# Tuning a minibinder against a DUF2493 domain-containing protein

The starting design is a 64-residue helical minibinder that the prediction cannot place on its target with any confidence. That target is a DUF2493 domain-containing protein from Bacteroidota.

Target: MINKVIIAGGRDFNDYELLNKEASLFLSEIENGDAVQIVSGGAKGVDSMGERFAEENSLDVIVFPADWTKYGRAAGPKRNAQMAEYATHLLSFWDGKSRGTKSMISLAKKNKIEVKIVAI

Starting binder: MTEREFYRNLFHAMLELRRAGASKALRAEILAIMERNPDAPWPDMRRRIRAALAEDLRRQRRAQ

A model of the two together, with the target as the first chain:
Amino acid sequence: MINKVIIAGGRDFNDYELLNKEASLFLSEIENGDAVQIVSGGAKGVDSMGERFAEENSLDVIVFPADWTKYGRAAGPKRNAQMAEYATHLLSFWDGKSRGTKSMISLAKKNKIEVKIVAI
Amino acid sequence: MTEREFYRNLFHAMLELRRAGASKALRAEILAIMERNPDAPWPDMRRRIRAALAEDLRRQRRAQ
């Protein structure tokens, strides 16, 4: 069983040590499955640091890029919906205010995947 | 060891236990032990984990 874990949050979050700690703990507590894939939206900030976490831990990563040319301002939300339909887990870093991060959390809950929110 | 090294070791230990078929009880025990002993030398902790895993697997075989 492959655990497909979205690591998502804001573009301006830069605390890699917190991300590393929280991702390691979250993945350590997964009860089932023996494989992990990190799911990234390809943005700066949390997305990039999640990709770095995957590299440093020799984890597979899949990137869902936003198609700004085709979808314009809807590209981000559409990409997030694709990730929520694909993944099994969401680890989110959220300041309680970011609307993009709130939307990602809502999409994950709609798809009934496991969600953990790290308050930042 | 650094906080980063500790969490990396924790994650990989827990993954190894799952892949080896460790019981849920052992996995919970090891997580707690590692969290309570963040400064333990990693080689000593790894030996402890592997010994506990071997006993756990032996125990599971006896229960079959």

Every structure and binding effect here is computed, not measured. Mutations are always in the binder, and each step is compared with the working design, meaning the best one so far.

## 1. R8->K + A13->S

With R8->K + A13->S introduced, predicted affinity rises sharply. The binder now has a defined pose, in which K8, on its first helix, hydrogen-bonds to the backbone of target E56. S13 makes no consistent contact. K8 is the visible link, but neither mutation is tested alone, and both carry forward.

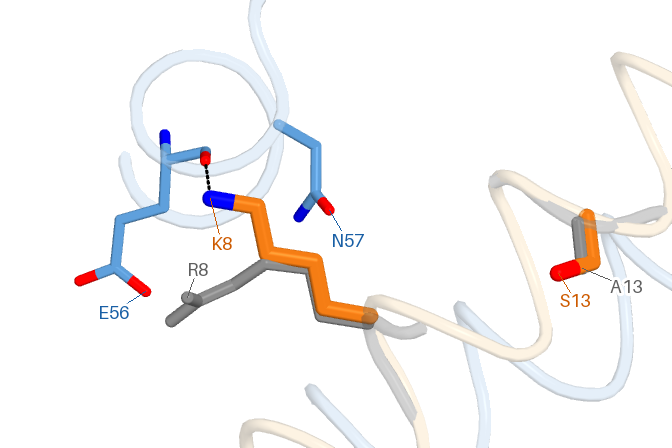
R8->K + A13->S with target E56 and N57; in close-ups, old side chains are gray, new ones orange and target residues blue. Only one of the repeated predictions is pictured each time, with dashes for its possible hydrogen bonds; only those that persist from model to model count as bonds in the text.

## 2. F11->L

For F11->L, predicted affinity is much higher, and the mutation is kept. In the middle of the first helix, phenylalanine lies against target S24, L27, V36, N57 and L59. Leucine retains only L27 and N57, and binder L15 loses target D34. Contact lost cannot explain a gain; perhaps the smaller side chain lets the helix seat more comfortably.

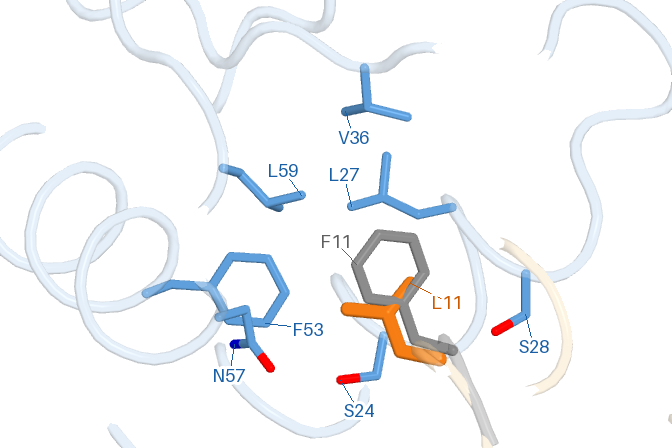
F11->L among target S24, L27, V36, N57 and L59.

## 3. R18->G

The R18->G variant is predicted to bind more weakly than the working design. Arginine, late in the first helix, hydrogen-bonds to the backbone of target L27, I30 and G33 and rests against I30 and D34. Glycine only grazes G33, so the likely cost is the hold on this target loop.

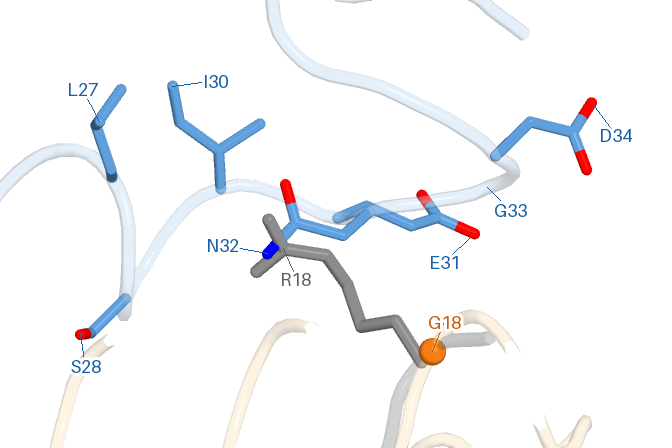
R18->G beside the target loop from I30 to D34.

## 4. L11->I

In the prediction, L11->I falls far short of the working design. Isoleucine keeps target L27 but trades N57 for S24, and binder R18 loses its hydrogen bond to target G33. The two side chains are isomers, which points to shape: branching next to the backbone may fit poorly here.

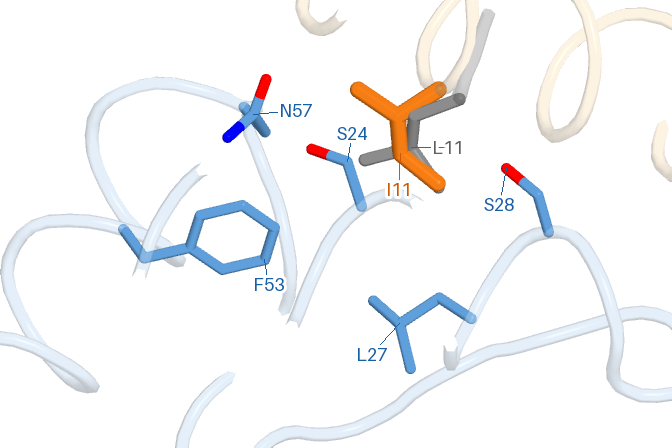
L11->I with target S24, L27 and N57.

## 5. L11->G

Carrying L11->G, the binder has a much weaker predicted interaction and no reliable pose. Glycine removes the side chain that meets target L27 and N57, and it may also loosen the helix.

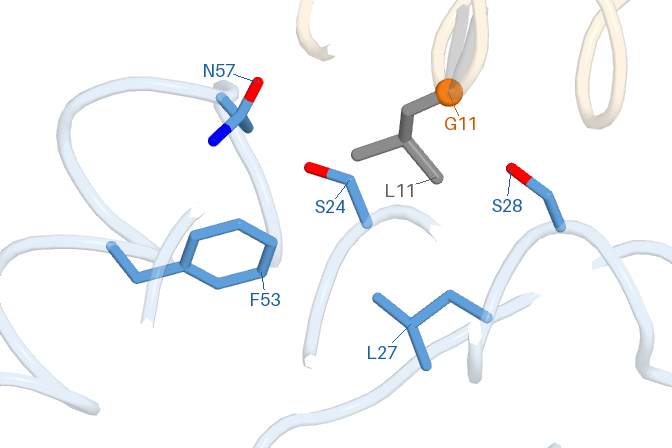
L11->G laid onto the earlier pose, near target L27 and N57.

## 6. M14->N

With M14->N, predicted affinity holds steady. Asparagine preserves this first-helix position's contact with target S28 and adds a hydrogen bond to its backbone. Binder R18 and R27 gain bonds to the backbone of target N32 and I30, respectively. New polar bonds may only repay the cost of shedding water. M14 stays.

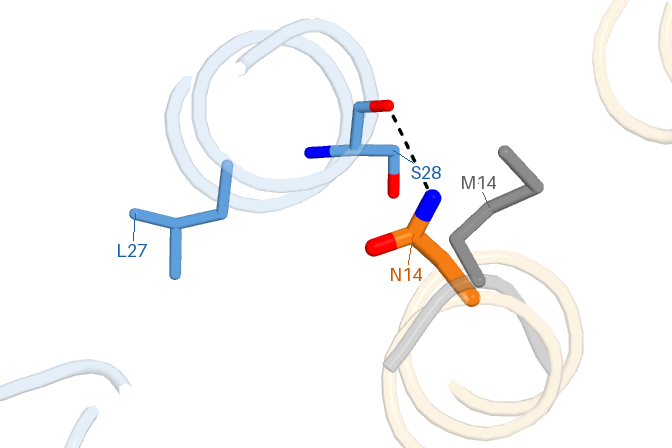
M14->N beside target L27 and S28.

## 7. R18->Y + L31->H

For R18->Y + L31->H, computed affinity is much lower, and the pose becomes uncertain. Tyrosine cannot reproduce arginine's spread of backbone hydrogen bonds, while histidine replaces a second-helix leucine that only brushes target S28 and E29. Either mutation could be responsible.

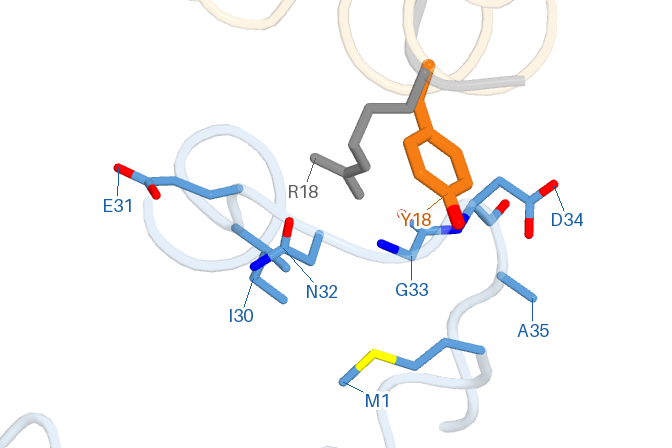
R18->Y laid onto the earlier pose, near target I30, G33 and D34.

## 8. R4->L + K8->P

The R4->L + K8->P variant is a far weaker binder in the model. R4, early in the first helix, touches target Y16 and forms a salt bridge with E17, though it also sits near the positive R52. Leucine merely skims E17. Proline gives up K8's bond to target E56, only brushes N20, S24 and N57, and probably distorts the helix.

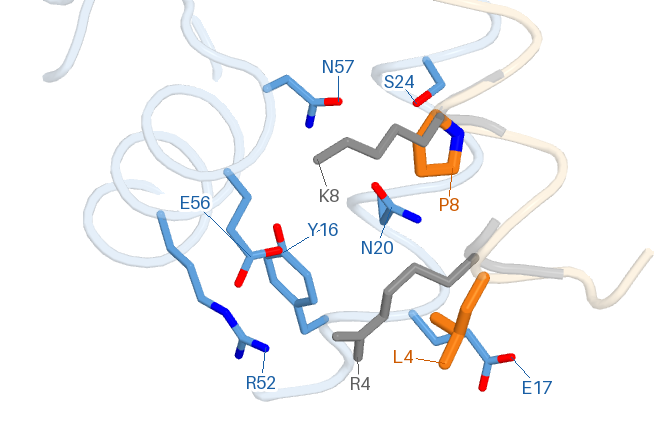
R4->L + K8->P with target Y16, E17, R52 and E56.

## 9. E3->D

E3->D is predicted to perform like the working design. Glutamate, near the binder's N-terminus, makes only glancing contact with target K21, and the shorter aspartate has no lasting partner. There seems little to lose here, and E3 stays.

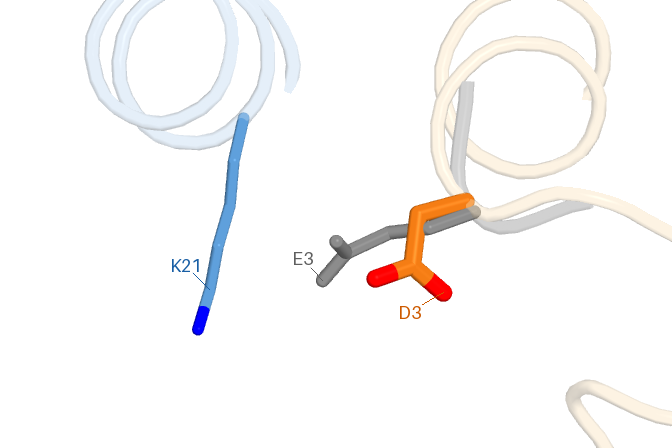
E3->D near target K21.

## 10. L11->M

Carrying L11->M, the binder is expected to hold the target far more weakly. Methionine keeps target L27 and N57 and adds S24 and F53, so the contacts don't explain the drop. Its flexibility may be costly to pin down. As with phenylalanine, reaching more residues does not mean a better fit.

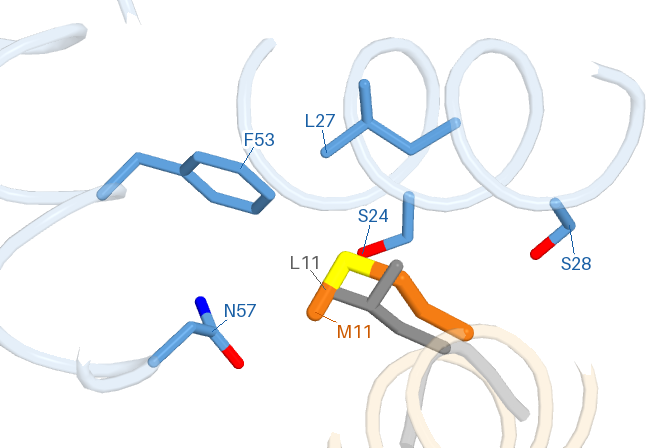
L11->M among target S24, L27, F53 and N57.

## 11. Y7->E

With Y7->E introduced, predicted affinity falls steeply and no dependable pose remains. Tyrosine extends from the first helix across K21, S24 and L25 on a target helix. Glutamate might seem a good partner for K21, but it probably cannot replace the ring's broad, largely nonpolar surface.

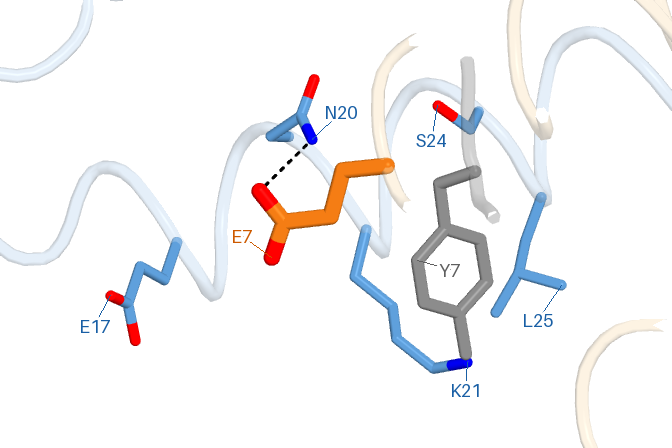
Y7->E beside target K21, S24 and L25.

## 12. R18->M + E35->L

For R18->M + E35->L, predicted affinity is higher, and both mutations join the working design. Methionine gives up arginine's hydrogen bonds, keeps target I30 and D34, and reaches A35 and V36 in the adjoining strand. On the second helix, L35 removes a negative charge near target E29 and lightly touches L25.

Binder L11 also gains target S24 and F53, and L15 gains V36, while R4 loses Y16. Better nonpolar packing and relieved repulsion are both plausible causes, and this step cannot separate them.

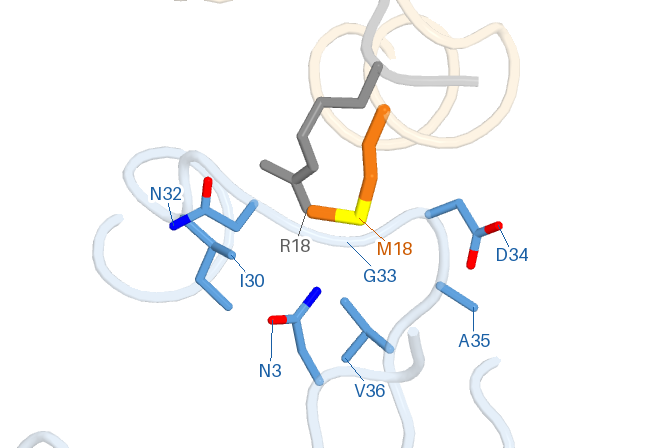
R18->M with target I30, D34, A35 and V36.

## 13. E3->Q

The E3->Q variant is an equivalent binder by prediction. Glutamine grazes target K21 just as glutamate does, suggesting that the charge contributes little. The working design keeps E3.

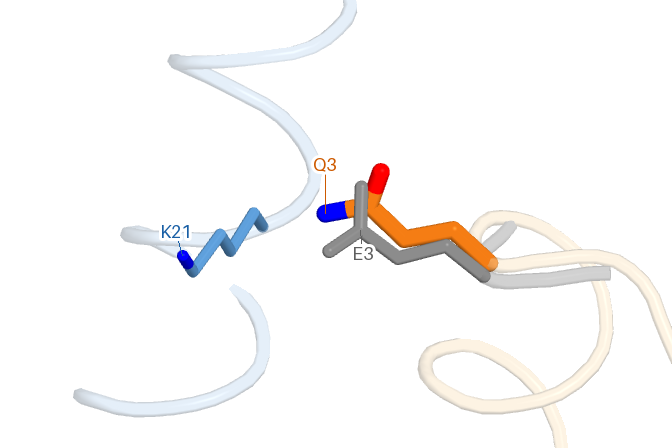
E3->Q near target K21.

## 14. L10->A

L10->A badly underperforms the working design in the model. Leucine, on the first helix, sits against target S28, which alanine hardly reaches. Binder Y7 also loses target S24, although M18 picks up G33. Leucine's bulk may help seat its neighbors as well as making its own contact.

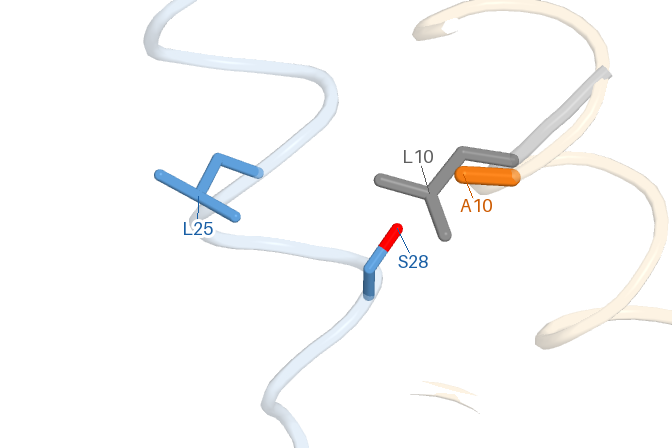
L10->A beside target L25 and S28.

## 15. M18->R + R27->L

Carrying M18->R + R27->L, the binder has a much weaker computed interaction and no settled pose. R27, on the second helix, hydrogen-bonds to the backbone of target E31 and G33, which a leucine side chain cannot do. Arginine at 18 is compatible with a pose in earlier designs, so suspicion leans toward position 27, though losing methionine may contribute.

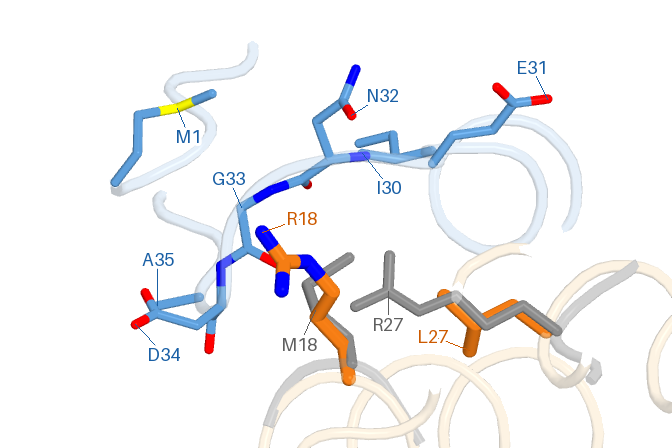
M18->R + R27->L laid onto the earlier pose, near target I30, E31, G33 and D34.

## 16. E3->Q + R27->V

With E3->Q + R27->V, predicted affinity drops heavily and the binder cannot be placed reliably. E3->Q alone is neutral in step 13, which implicates R27->V. Valine is short and has no side-chain donor, so the likely cause is the loss of the bonds to target E31 and G33.

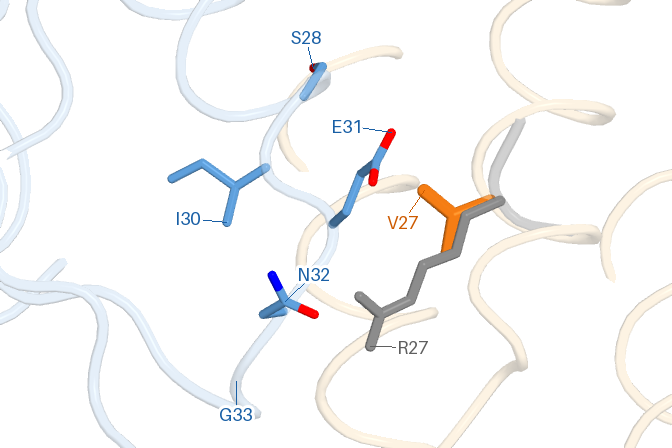
R27->V laid onto the earlier pose, near target E31 and G33.

## 17. K8->E + M14->Y

For K8->E + M14->Y, modelled affinity is much lower. Glutamate loses lysine's bond to target E56 and brings a negative charge toward that acidic residue. Tyrosine looks productive, touching target L27, S28 and I30 and bonding to the backbone of L27 and I30. However, binder Y7, L15 and M18 lose target L25, V36 and I30, respectively. The ring may displace the helix, but its effect is entangled with the charge reversal.

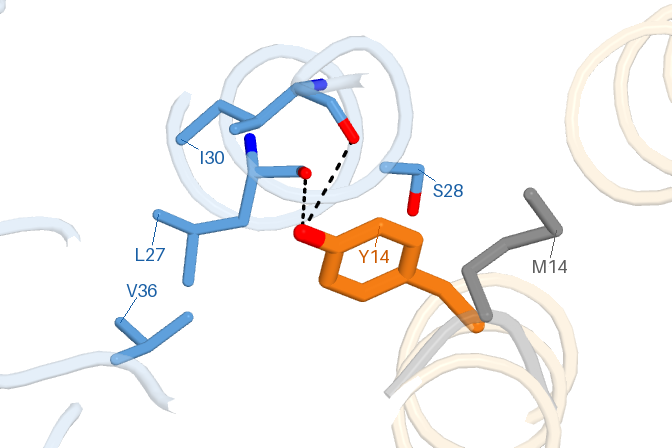
M14->Y with target L27, S28 and I30.

## 18. H12->I + M14->I

The H12->I + M14->I variant is predicted to be a far weaker binder. H12, on the first helix, lies against target N57 and hydrogen-bonds to it, whereas isoleucine makes no stable contact. I14 still meets target S28, and binder M18 gains G33. The lost histidine bond is the more obvious explanation, though it is not isolated.

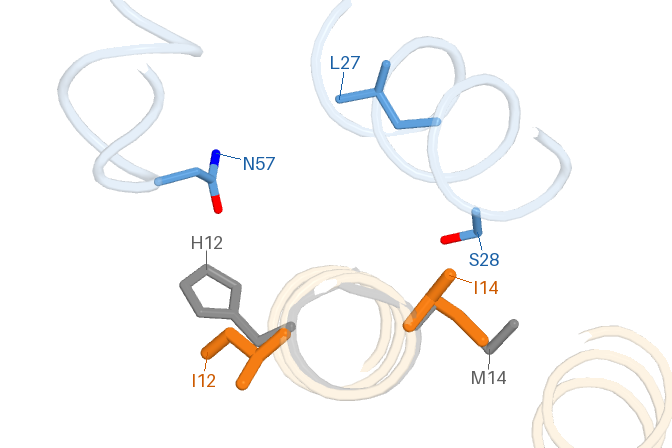
H12->I + M14->I with target L27, S28 and N57.

## 19. R4->I + K8->R

R4->I + K8->R performs far below the working design in the prediction and leaves the pose unresolved. Isoleucine cannot make the salt bridges that R4 now forms with target E17 and E56. R8 preserves the charge of the lysine that bonds to E56, but changes its shape. The starting design also has R8 and an uncertain pose, which is suggestive without settling the cause.

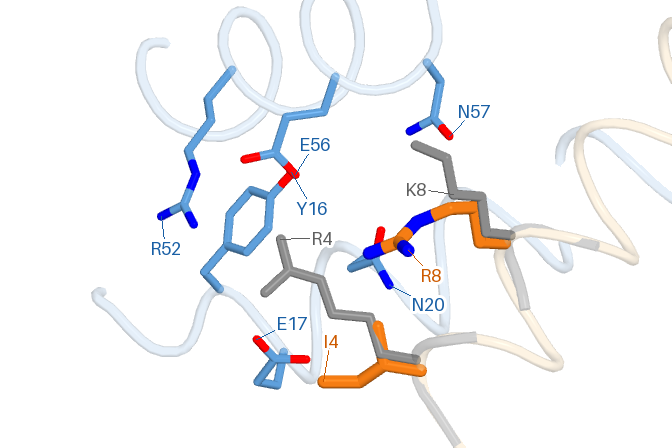
R4->I + K8->R laid onto the earlier pose, near target E17, R52 and E56.

## What this target wants from a binder

The best design comes from step 12 and carries R8->K + F11->L + A13->S + R18->M + E35->L. It has a confidently modelled interface and is predicted to bind far better than the start.

Final binder: MTEREFYKNLLHSMLELMRAGASKALRAEILAIMLRNPDAPWPDMRRRIRAALAEDLRRQRRAQ

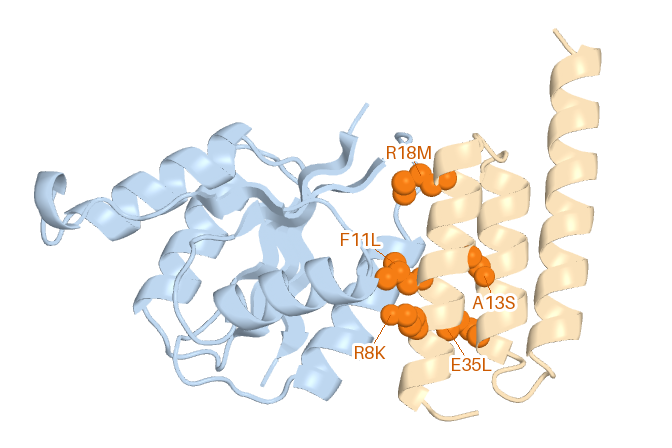
The final complex, with the target pale blue, the binder pale orange and side chains that differ from the start as orange spheres.

The predictions favor a first helix with a closely fitted, mostly nonpolar face. That means aromatic Y7 across target K21, S24 and L25, the bulk of L10 against S28, and L11 against S24, L27, F53 and N57. Position 11 is selective, with leucine beating phenylalanine, isoleucine, methionine and glycine. Farther along, L15 and M18 cover target V36, and M18 also meets the preceding loop. Position 14 accepts methionine or asparagine, and position 3 tolerates each polar swap tried.

Around this face, the predictions favor charges and hydrogen-bond donors: R4 for target E17 and E56, K8 for the E56 backbone, H12 for N57, and R27 for the backbone of E31 and G33. Neutral leucine at 35 appears preferable to an acid near target E29. These preferences rest on paired mutations, with R27 the best supported.

The modelled results argue against replacing those polar anchors with nonpolar residues, putting glycine or proline in the contact helix, shrinking L10 or making position 7 acidic. Extra contacts alone are a poor reason to keep a mutation.